# Designing a minibinder against YciA

The target was YciA from Hyphomicrobiales, an acyl-CoA thioesterase, a type of enzyme that hydrolyses acyl-CoA to a free acid and coenzyme A. The site spanned a helix, a neighbouring strand and the loops around them.

Target sequence: MTDSQVTDSQVTDTHVHAPLSNDAGPKGDLCIRTLAMPADTNANGDIFGGWLLSQMDLGGGVFASKVAKSRTVTVAIDAMNFRKAVNVGDLVSVHANLVRIGRTSITVHLEAWVLRRREQQSILVTDGNFTYVSIDEQGHPQPIQRDGATIET

Starting binder, 92 residues: MSAKERAKRIIEEALKGVKDGLFAFEGYESVTVFVFLEDGSTLFIFWWDGKLRISKLSSDGKSEVLEEVEDLSRKEFFEILKKLKNLKVIKR

Computed backbone of the complex, before any changes:
């Protein structure tokens, strides 16, 4: 008996195999979509870089908590690429890809994309790696439970 | 000098070169602070499970851990945090 195959579920739509699914658009699961508001600006009217990082961290935390099936906390941010600024009124989308699962940690690659007013395509403005740690109810780091079918020894 | 005193010194020196407003995040049993510096770098301050990690993100996007404190109570951490005047708090 051959392996059970979900053959039709692999055939999504043309976007997966068409150019829209490669470097033309966001990679990973959408975690947050929000507007950059005037309250998020500095004295010069620019969106604070910290605000964007906070949105990325929040989105990554949601993703990491789902992967770990637990509460998680941020412990590292690195490999950041700051490509373009965020403007007031931009619709910001944060997308997450799993990079690595350690014993208690999860590293996620986050992409922040913006859709500017009157534009049809989002642009990538920032990306980087965020590392989260699974914590138990007492707040201590705990091992991450893997998929039951692929338990690592 | 203790790791706690070194961490306080790092934060105090960073405060002298703050370019933009400070952000602090209060999540579950953790806090993350971003400090944007005039030299284009960013200081990350992570506190969780009684631990503190201070990292510096250089303008090229690479991080370096500057200090780690293993036993820093919530009270002690928030005393350090009070030195971060003009902190804009964003809750999660």
């Amino acid at each position: 008996m051959t392996d059970s195959q979900v053959t039709d579920s692999q055939v999504t739509d043309t976007h997966v195999h068409a150019p829209l699914s490669n470097d033309a658009g966001p990679k990973g699961d959408l975690c947050i979509r929000t507007l950059a508001m005037p309250a998020d600006t500095n004295a010069n009217g620019d969106i604070f870089g910290g605000w964007l990082l906070s949105q990325m961290d929040l989105g990554g935390g949601v993703f990491a908590s789902k992967v770990a099936k637990s509460r998680t906390v941020t412990v590292a941010i690195d490999a950041m690429n700051f490509r373009k600024a965020v403007n007031v009124g931009d619709l910001v989308s944060v997308h997450a890809n799993l990079v690595r699962i350690g014993r208690t940690s999860i590293t996620v690659h986050l992409e922040a994309w913006v859709l500017r007013r009157r534009e049809q395509q989002s642009i990538l403005v920032t990306d980087g790696n965020f590392t989260y740690v699974s914590i138990d109810e007492q707040g201590h780091p705990q091992p991450i439970q893997r998929d039951g079918a692929t338990i690592e020894t | 000098m203790s790791a706690k005193e070194r961490a306080k010194r790092i934060i105090e020196e960073a405060l002298k070169g703050v370019k933009d407003g400070l952000f602090a995040f209060e999540g579950y049993e953790s806090v993350t602070v971003f400090v944007f510096l005039e030299d284009g770098s960013t200081l990350f301050i992570f506190w969780w499970d009684g631990k503190l990690r201070i990292s510096k993100l250089s303008s090229d996007g690479k991080s370096e851990v500057l200090e780690e404190v293993e036993d820093l109570s919530r009270k002690e951490f928030f005393e350090i945090l009070k030195k971060l005047k003009n902190l804009k708090v964003i809750k999660r």

All structures and binding changes described here were predicted by computation, not observed in experiments. Each mutant was made from the working design, meaning the best design up to that point, and compared with it.

## The sheet edge and aromatic face

With binder Gly61 to Val in place, the mutant was predicted to underperform the working design. Gly61, in the binder's fifth strand, had made backbone hydrogen bonds with target Ala79 and Met80. Valine kept the bond to Ala79 and rested against that residue, but lost the bond to Met80, while binder Leu57 came away from target Phe82. A branched side chain may have kept the backbones from pairing closely.

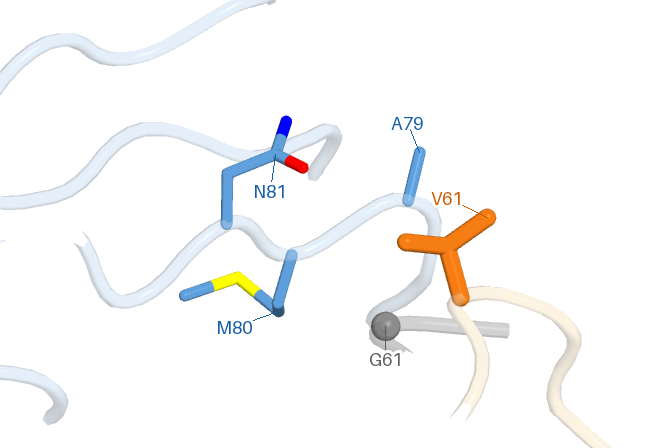
Binder Gly61 to Val beside target Ala79, Met80 and Asn81, with the old side chain gray, the new one orange and target residues blue. Here and below, any dashes link polar atoms that lie close in one sampled model; the discussion ignores those that don't recur across predictions.

For binder Phe34 to Tyr, the model expected binding to fall. Either ring at this second-strand position lay against target Leu53, Ser54 and Ile77, and tyrosine added a hydrogen bond to target Asp57. However, binder Phe23 lost its contacts with target Phe48, Gly50 and Trp51. Accommodating the hydroxyl apparently cost more in nearby packing than the new bond returned.

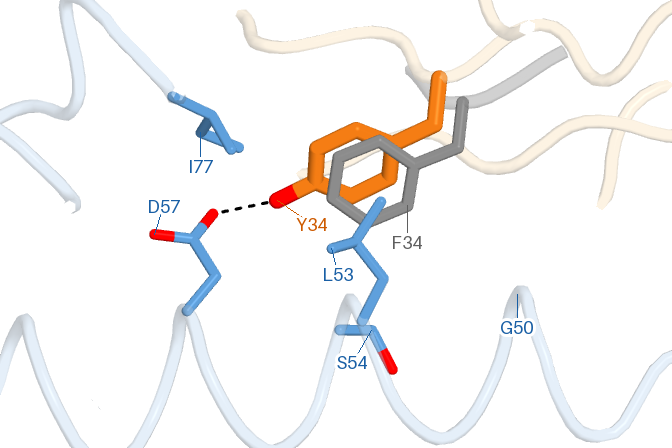
Binder Phe34 to Tyr with target Gly50, Leu53, Ser54, Asp57 and Ile77.

With binder Glu29 to Arg and Arg53 to Leu, the mutant appeared in the model to fall far behind the working design. Loop position 29 only grazed the target around Gln138 and Gly139, whichever charge it carried. In the fourth strand, Arg53 had hydrogen-bonded to the backbone of target Val75, which a leucine side chain cannot do. Binder Asp49 also lost its bond to target His140 and its contact with Pro141. The missing bonds were a plausible cause, though neither swap was tested alone.

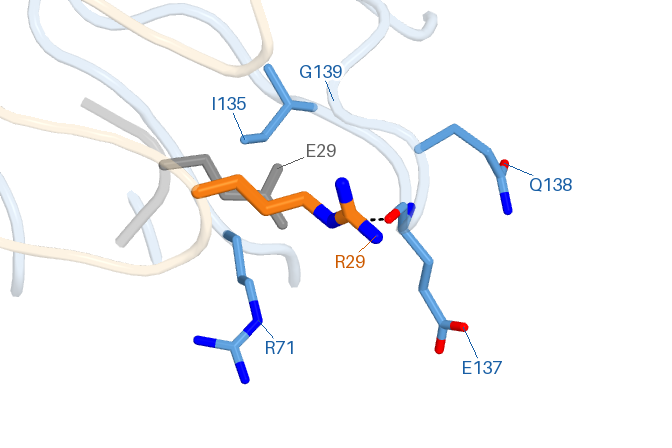
Binder Glu29 to Arg near target Arg71, Ile135, Glu137, Gln138 and Gly139.

With Thr32 to Asn and Trp48 to Tyr, the binder was expected to bind much less tightly. Thr32, in the second strand, had only brushed target Asp57 and Thr74, whereas Trp48, in the third, had covered target Val73 and Val75. The mutant could not be placed reliably on the target. A smaller ring may have covered the valines poorly, but the asparagine could also have contributed.

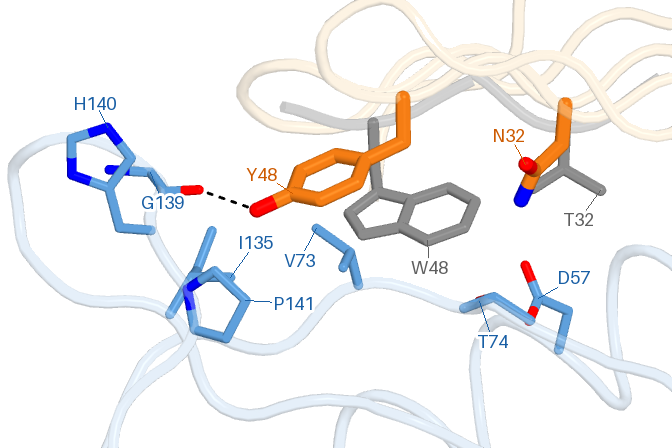
Binder Trp48 to Tyr and Thr32 to Asn near target Asp57, Val73, Thr74 and Gly139 through Pro141.

## Around target Met80

Swapping binder Leu57 to Gln made the predicted hold on the target tighter. This fourth-strand leucine had leaned on target Met80 and Phe82. Glutamine still lay against Met80 and added hydrogen bonds to the backbone of target Ala79 and Met80, while binder Phe36 picked up Phe82. Binder Gly61 lost its bonds to that same backbone, and binder Asp49 left target Pro141. The amide seemed to suit a loop offering both polar backbone groups and a greasy side chain. This mutant became the working design.

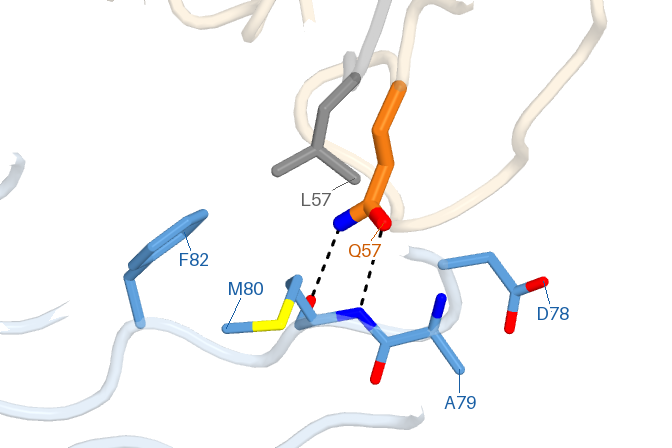
Binder Leu57 to Gln with target Asp78, Ala79, Met80 and Phe82.

With binder Ser55 to Val and Gln57 to Ile in place, the mutant was computed to underperform the working design by a wide margin. Position 55, also in the fourth strand, scarcely reached target Ile77 before or after. Isoleucine touched target Ile77 and Met80 but could not supply glutamine's hydrogen bonds, and binder Phe36 lost target Phe82. New packing, including binder Phe44 against target Leu53, apparently did not compensate.

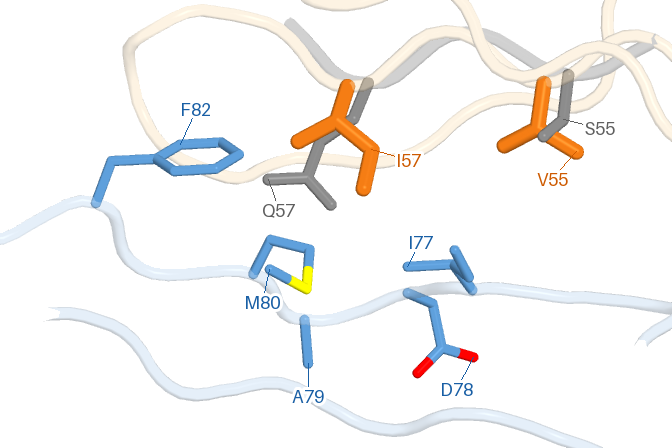
Binder Gln57 to Ile and Ser55 to Val near target Ile77 through Met80 and Phe82.

For binder Gly61 to Leu, the model expected binding to fall sharply. Gly61 by now only skimmed target Ala79, and leucine made similarly faint contact with target Met80 and Asn81. Binder Phe36 lost target Gly50. These small changes did not explain so large a drop, although both Gly61 mutants suggested little tolerance for bulk there.

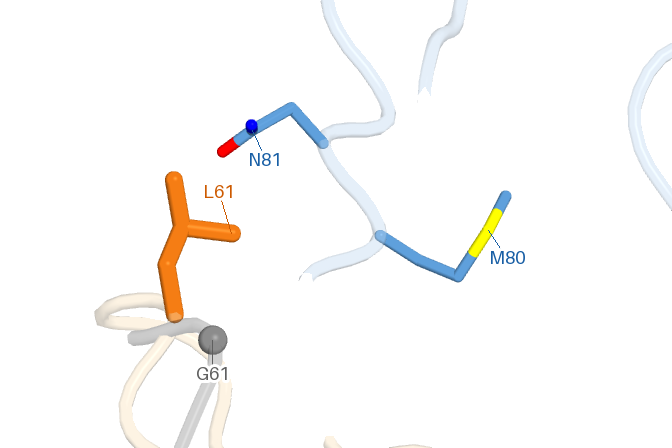
Binder Gly61 to Leu beside target Met80 and Asn81.

With Phe44 to Asp and Gln57 to Phe, the modelled binder appeared far weaker than the working design. Phe44, in the third strand, had rested on target Ile77, and Gln57 had bonded to the target backbone at Ala79 and Met80. No dependable arrangement of the complex emerged. Putting a charge against isoleucine and removing the amide could each have been harmful.

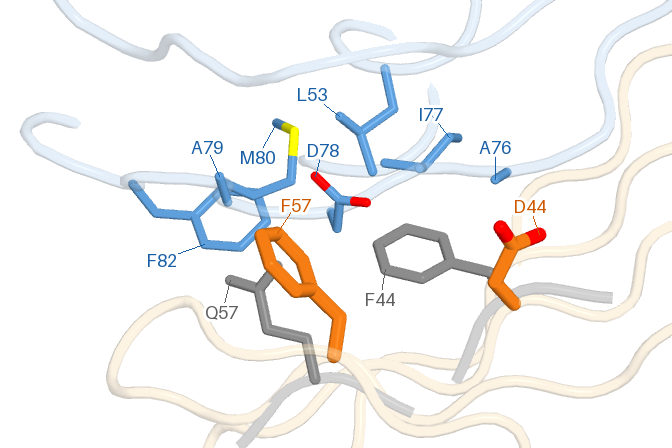
Binder Gln57 to Phe and Phe44 to Asp, laid onto the earlier design's pose, near target Leu53, Ile77, Ala79, Met80 and Phe82.

## Around target Ile77

With Tyr28 to Glu and Phe44 to His, the binder was expected to bind far less tightly. Its loop residue Tyr28 had lain along target Arg71, and Phe44 against target Ile77. Glutamate can pair with arginine in principle, but the mutant's position was too uncertain to show any contacts. Both polar replacements of Phe44 thus fared poorly, hinting at a need for a nonpolar residue, though each came with another swap.

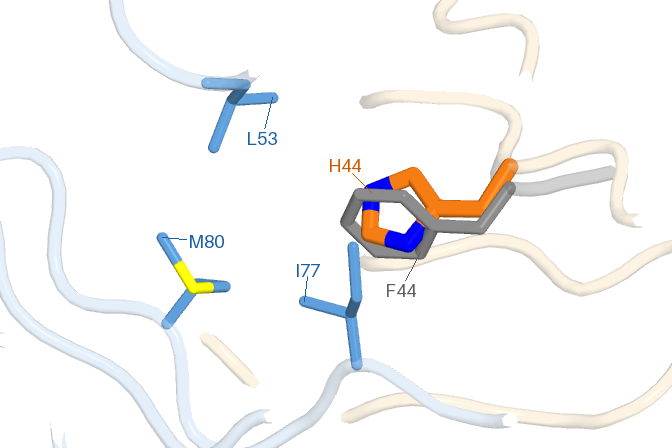
Binder Phe44 to His with target Leu53, Ile77 and Met80.

Swapping binder Phe46 to Leu and Ile90 to Val left the predicted hold much looser. From the third strand, Phe46 had spanned target Thr74, Val75, Ala76 and Ile77, whereas leucine reached only Val75 and Ala76. Position 90, in the sixth strand, stayed at the fringe of target Ser54, and binder Asp49 lost its bond to target His140. Reduced coverage of the target strand was a plausible explanation, but the swaps were not separated.

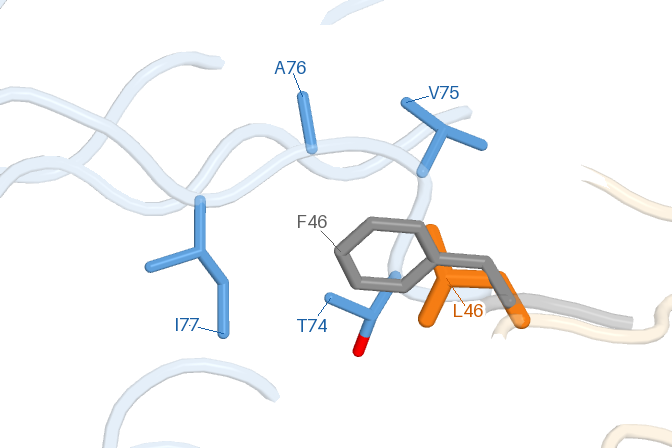
Binder Phe46 to Leu over target Thr74, Val75, Ala76 and Ile77.

With binder Phe34 to Asp and Ser63 to Val in place, the mutant was predicted to trail the working design badly. Phe34 had sat against target Leu53 and Ile77, while Ser63, in the fifth strand, had lightly touched target Ile77 through Ala79. The model found no trustworthy placement for the mutant. Burying a carboxylate among hydrocarbon side chains is costly, which may have been part of the reason.

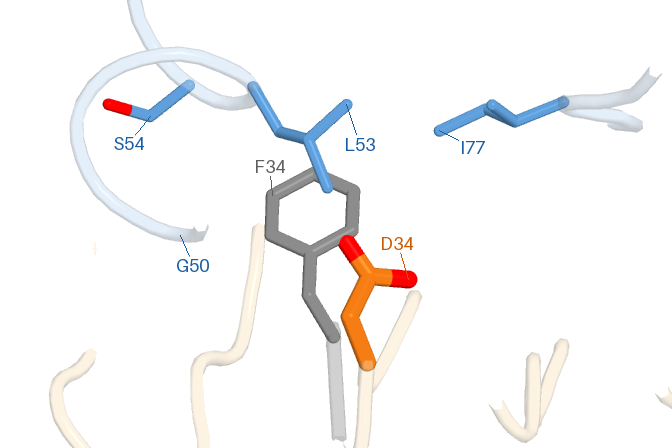
Binder Phe34 to Asp with target Gly50, Leu53, Ser54 and Ile77.

## The binder's loops and adjoining strands

For binder Asp20 to Glu and Asp49 to Thr, the model expected binding to rise. Both positions lay in loops, and position 20 touched target Phe48 before and after. Asp49 had contacted target Gly139 and His140, hydrogen-bonding to the latter. Threonine instead settled on Gly139 and bonded to its backbone. A small neutral hydroxyl may have suited this target loop better, although the longer glutamate could also have helped. Both swaps joined Gln57 in the working design.

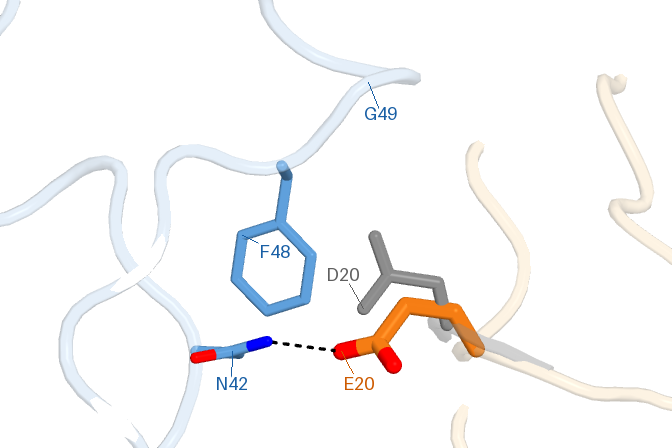
Binder Asp20 to Glu near target Asn42, Phe48 and Gly49.

With binder Thr32 to Tyr and Thr49 to Gln, the mutant appeared in the model to bind far more weakly than the working design. Thr32 had made only glancing contact with target Asp57, Thr74 and Ile77, and Thr49 had bonded to target Gly139. How the mutant sat on the target was unresolved. Tyrosine may have crowded the interface, or glutamine may have been too long to keep the loop bond.

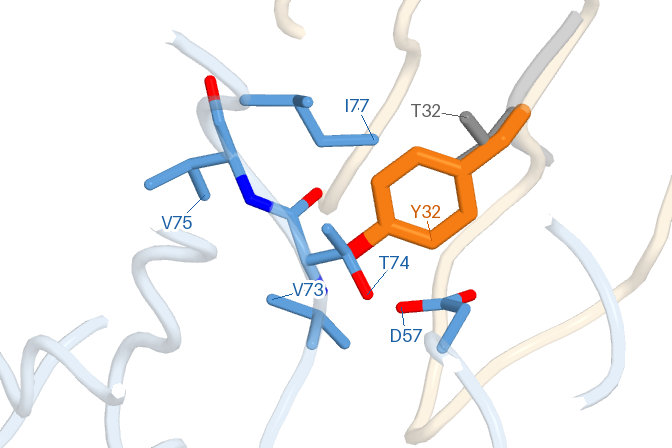
Binder Thr32 to Tyr, laid onto the earlier design's pose, near target Asp57, Val73, Thr74, Val75 and Ile77.

With Gln57 to Leu, which restored the starting residue, the binder was expected to bind less tightly. Leucine again met target Met80 and Phe82, and binder Gly61 and Ser63 gained hydrogen bonds along the target's Ile77 to Met80 stretch. Glutamine's own bonds disappeared, as did the contacts of binder Phe36 with target Phe82 and binder Phe25 with target Asp57. This single swap supported the preference for glutamine in a second background.

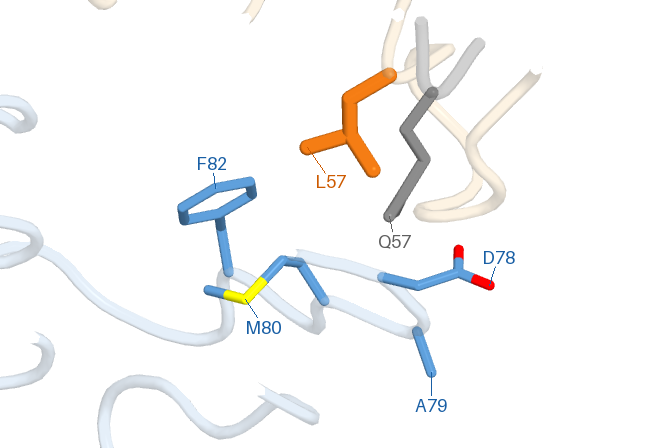
Binder Gln57 to Leu with target Asp78, Ala79, Met80 and Phe82.

Swapping binder Phe46 to Ile and Gln57 to Trp made the computed hold far looser. The pair removed both the ring lying across target Thr74 through Ile77 and the amide bonded to target Ala79 and Met80. The predicted complex was too uncertain to reveal new contacts. The result agreed with earlier losses at both positions without showing which mattered more.

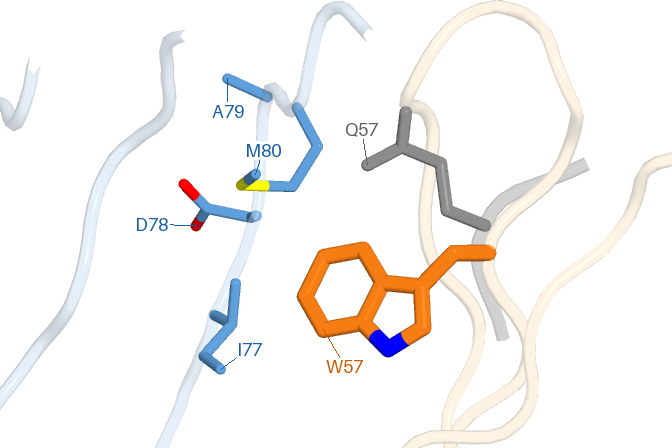
Binder Gln57 to Trp near target Ile77, Asp78, Ala79 and Met80.

With binder Gly21 to Pro and Ser30 to Asn in place, the mutant was predicted to outperform the working design. Loop position 21 had no lasting contact with the target in either form, and second-strand position 30 touched target Val73 in both. Elsewhere, binder Phe34 and Ile90 gained target Gly50, and binder Phe44 gained target Leu53. Binder Glu20, Phe34 and Phe36 lost target Phe48, Ile77 and Leu53, respectively. Proline may have stiffened the loop and shifted the packing, but the contacts gave no clear explanation. Both swaps were carried forward.

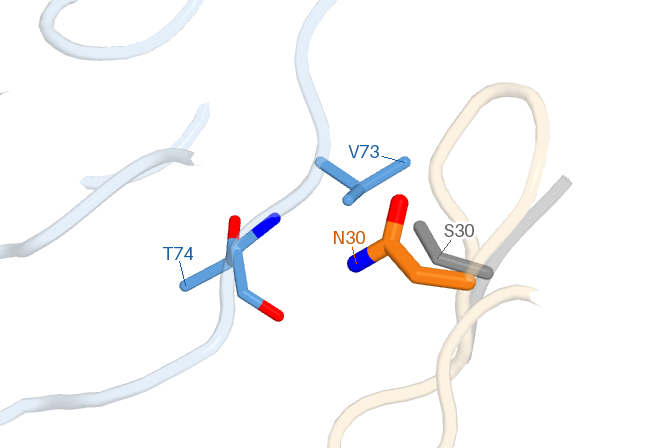
Binder Ser30 to Asn beside target Val73 and Thr74.

For binder Phe23 to Tyr and Arg53 to Phe, the model expected binding to fall steeply. Phe23, in the first strand, had rested on target Gly50, and Arg53 had bonded to the backbone of target Val75. The mutant had no reliable position on the target. Like leucine earlier, phenylalanine at 53 could not make that bond, though the added hydroxyl at 23 might also have interfered.

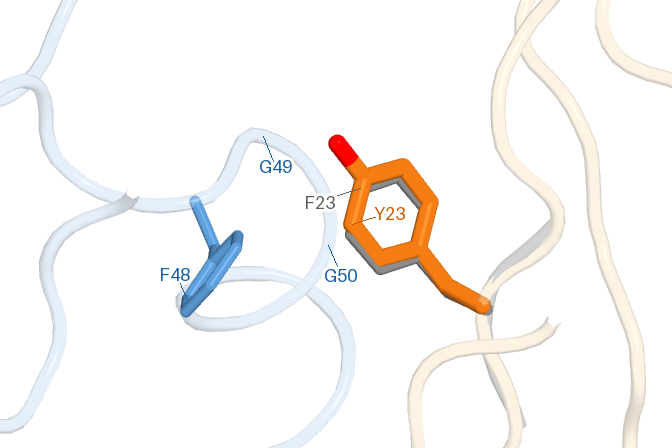
Binder Phe23 to Tyr, laid onto the earlier design's pose, near target Phe48, Gly49 and Gly50.

## The whole interface

The best design carried Asp20 to Glu, Gly21 to Pro, Ser30 to Asn, Asp49 to Thr and Leu57 to Gln. It was predicted to bind far better than the starting binder, and its interface was modelled with confidence.

Final sequence: MSAKERAKRIIEEALKGVKEPLFAFEGYENVTVFVFLEDGSTLFIFWWTGKLRISKQSSDGKSEVLEEVEDLSRKEFFEILKKLKNLKVIKR

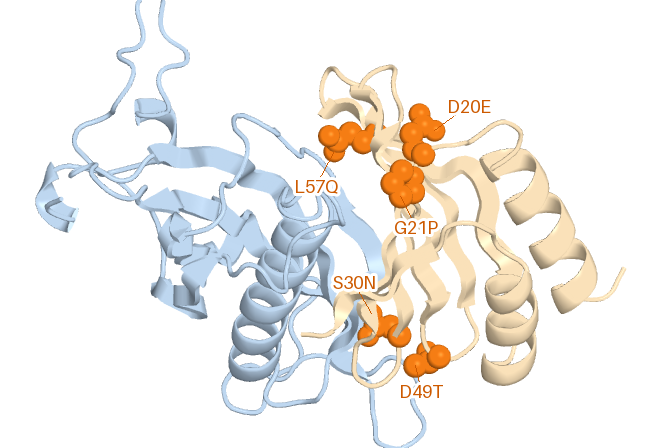
The final complex, with the target pale blue, the binder pale orange and side chains that differ from the start as orange spheres.

The predictions favored a broad aromatic face on the binder. Its Phe23, Phe25, Phe34 and Phe36 covered the target helix between Gly50 and Asp57, while its Phe44, Phe46 and Trp48 covered the target strand between Val73 and Ile77. Binder Ile90 and Arg92 added helix contacts, the latter through a salt bridge to target Asp57 that no swap tested.

Around that face, the model favored side chains that hydrogen-bonded to the target backbone: binder Gln57 to target Ala79 and Met80, binder Arg53 to target Val75, and binder Thr49 to target Gly139. Of these, only glutamine was supported by single swaps. Binder Pro21 and Asn30 were favored as a pair.

The predictions argued against bulk at binder position 61 and a ring hydroxyl at 34. Less directly, paired swaps argued against polar or charged residues at binder positions 34 and 44, smaller side chains at 46 and 48, and nonpolar replacements for Arg53.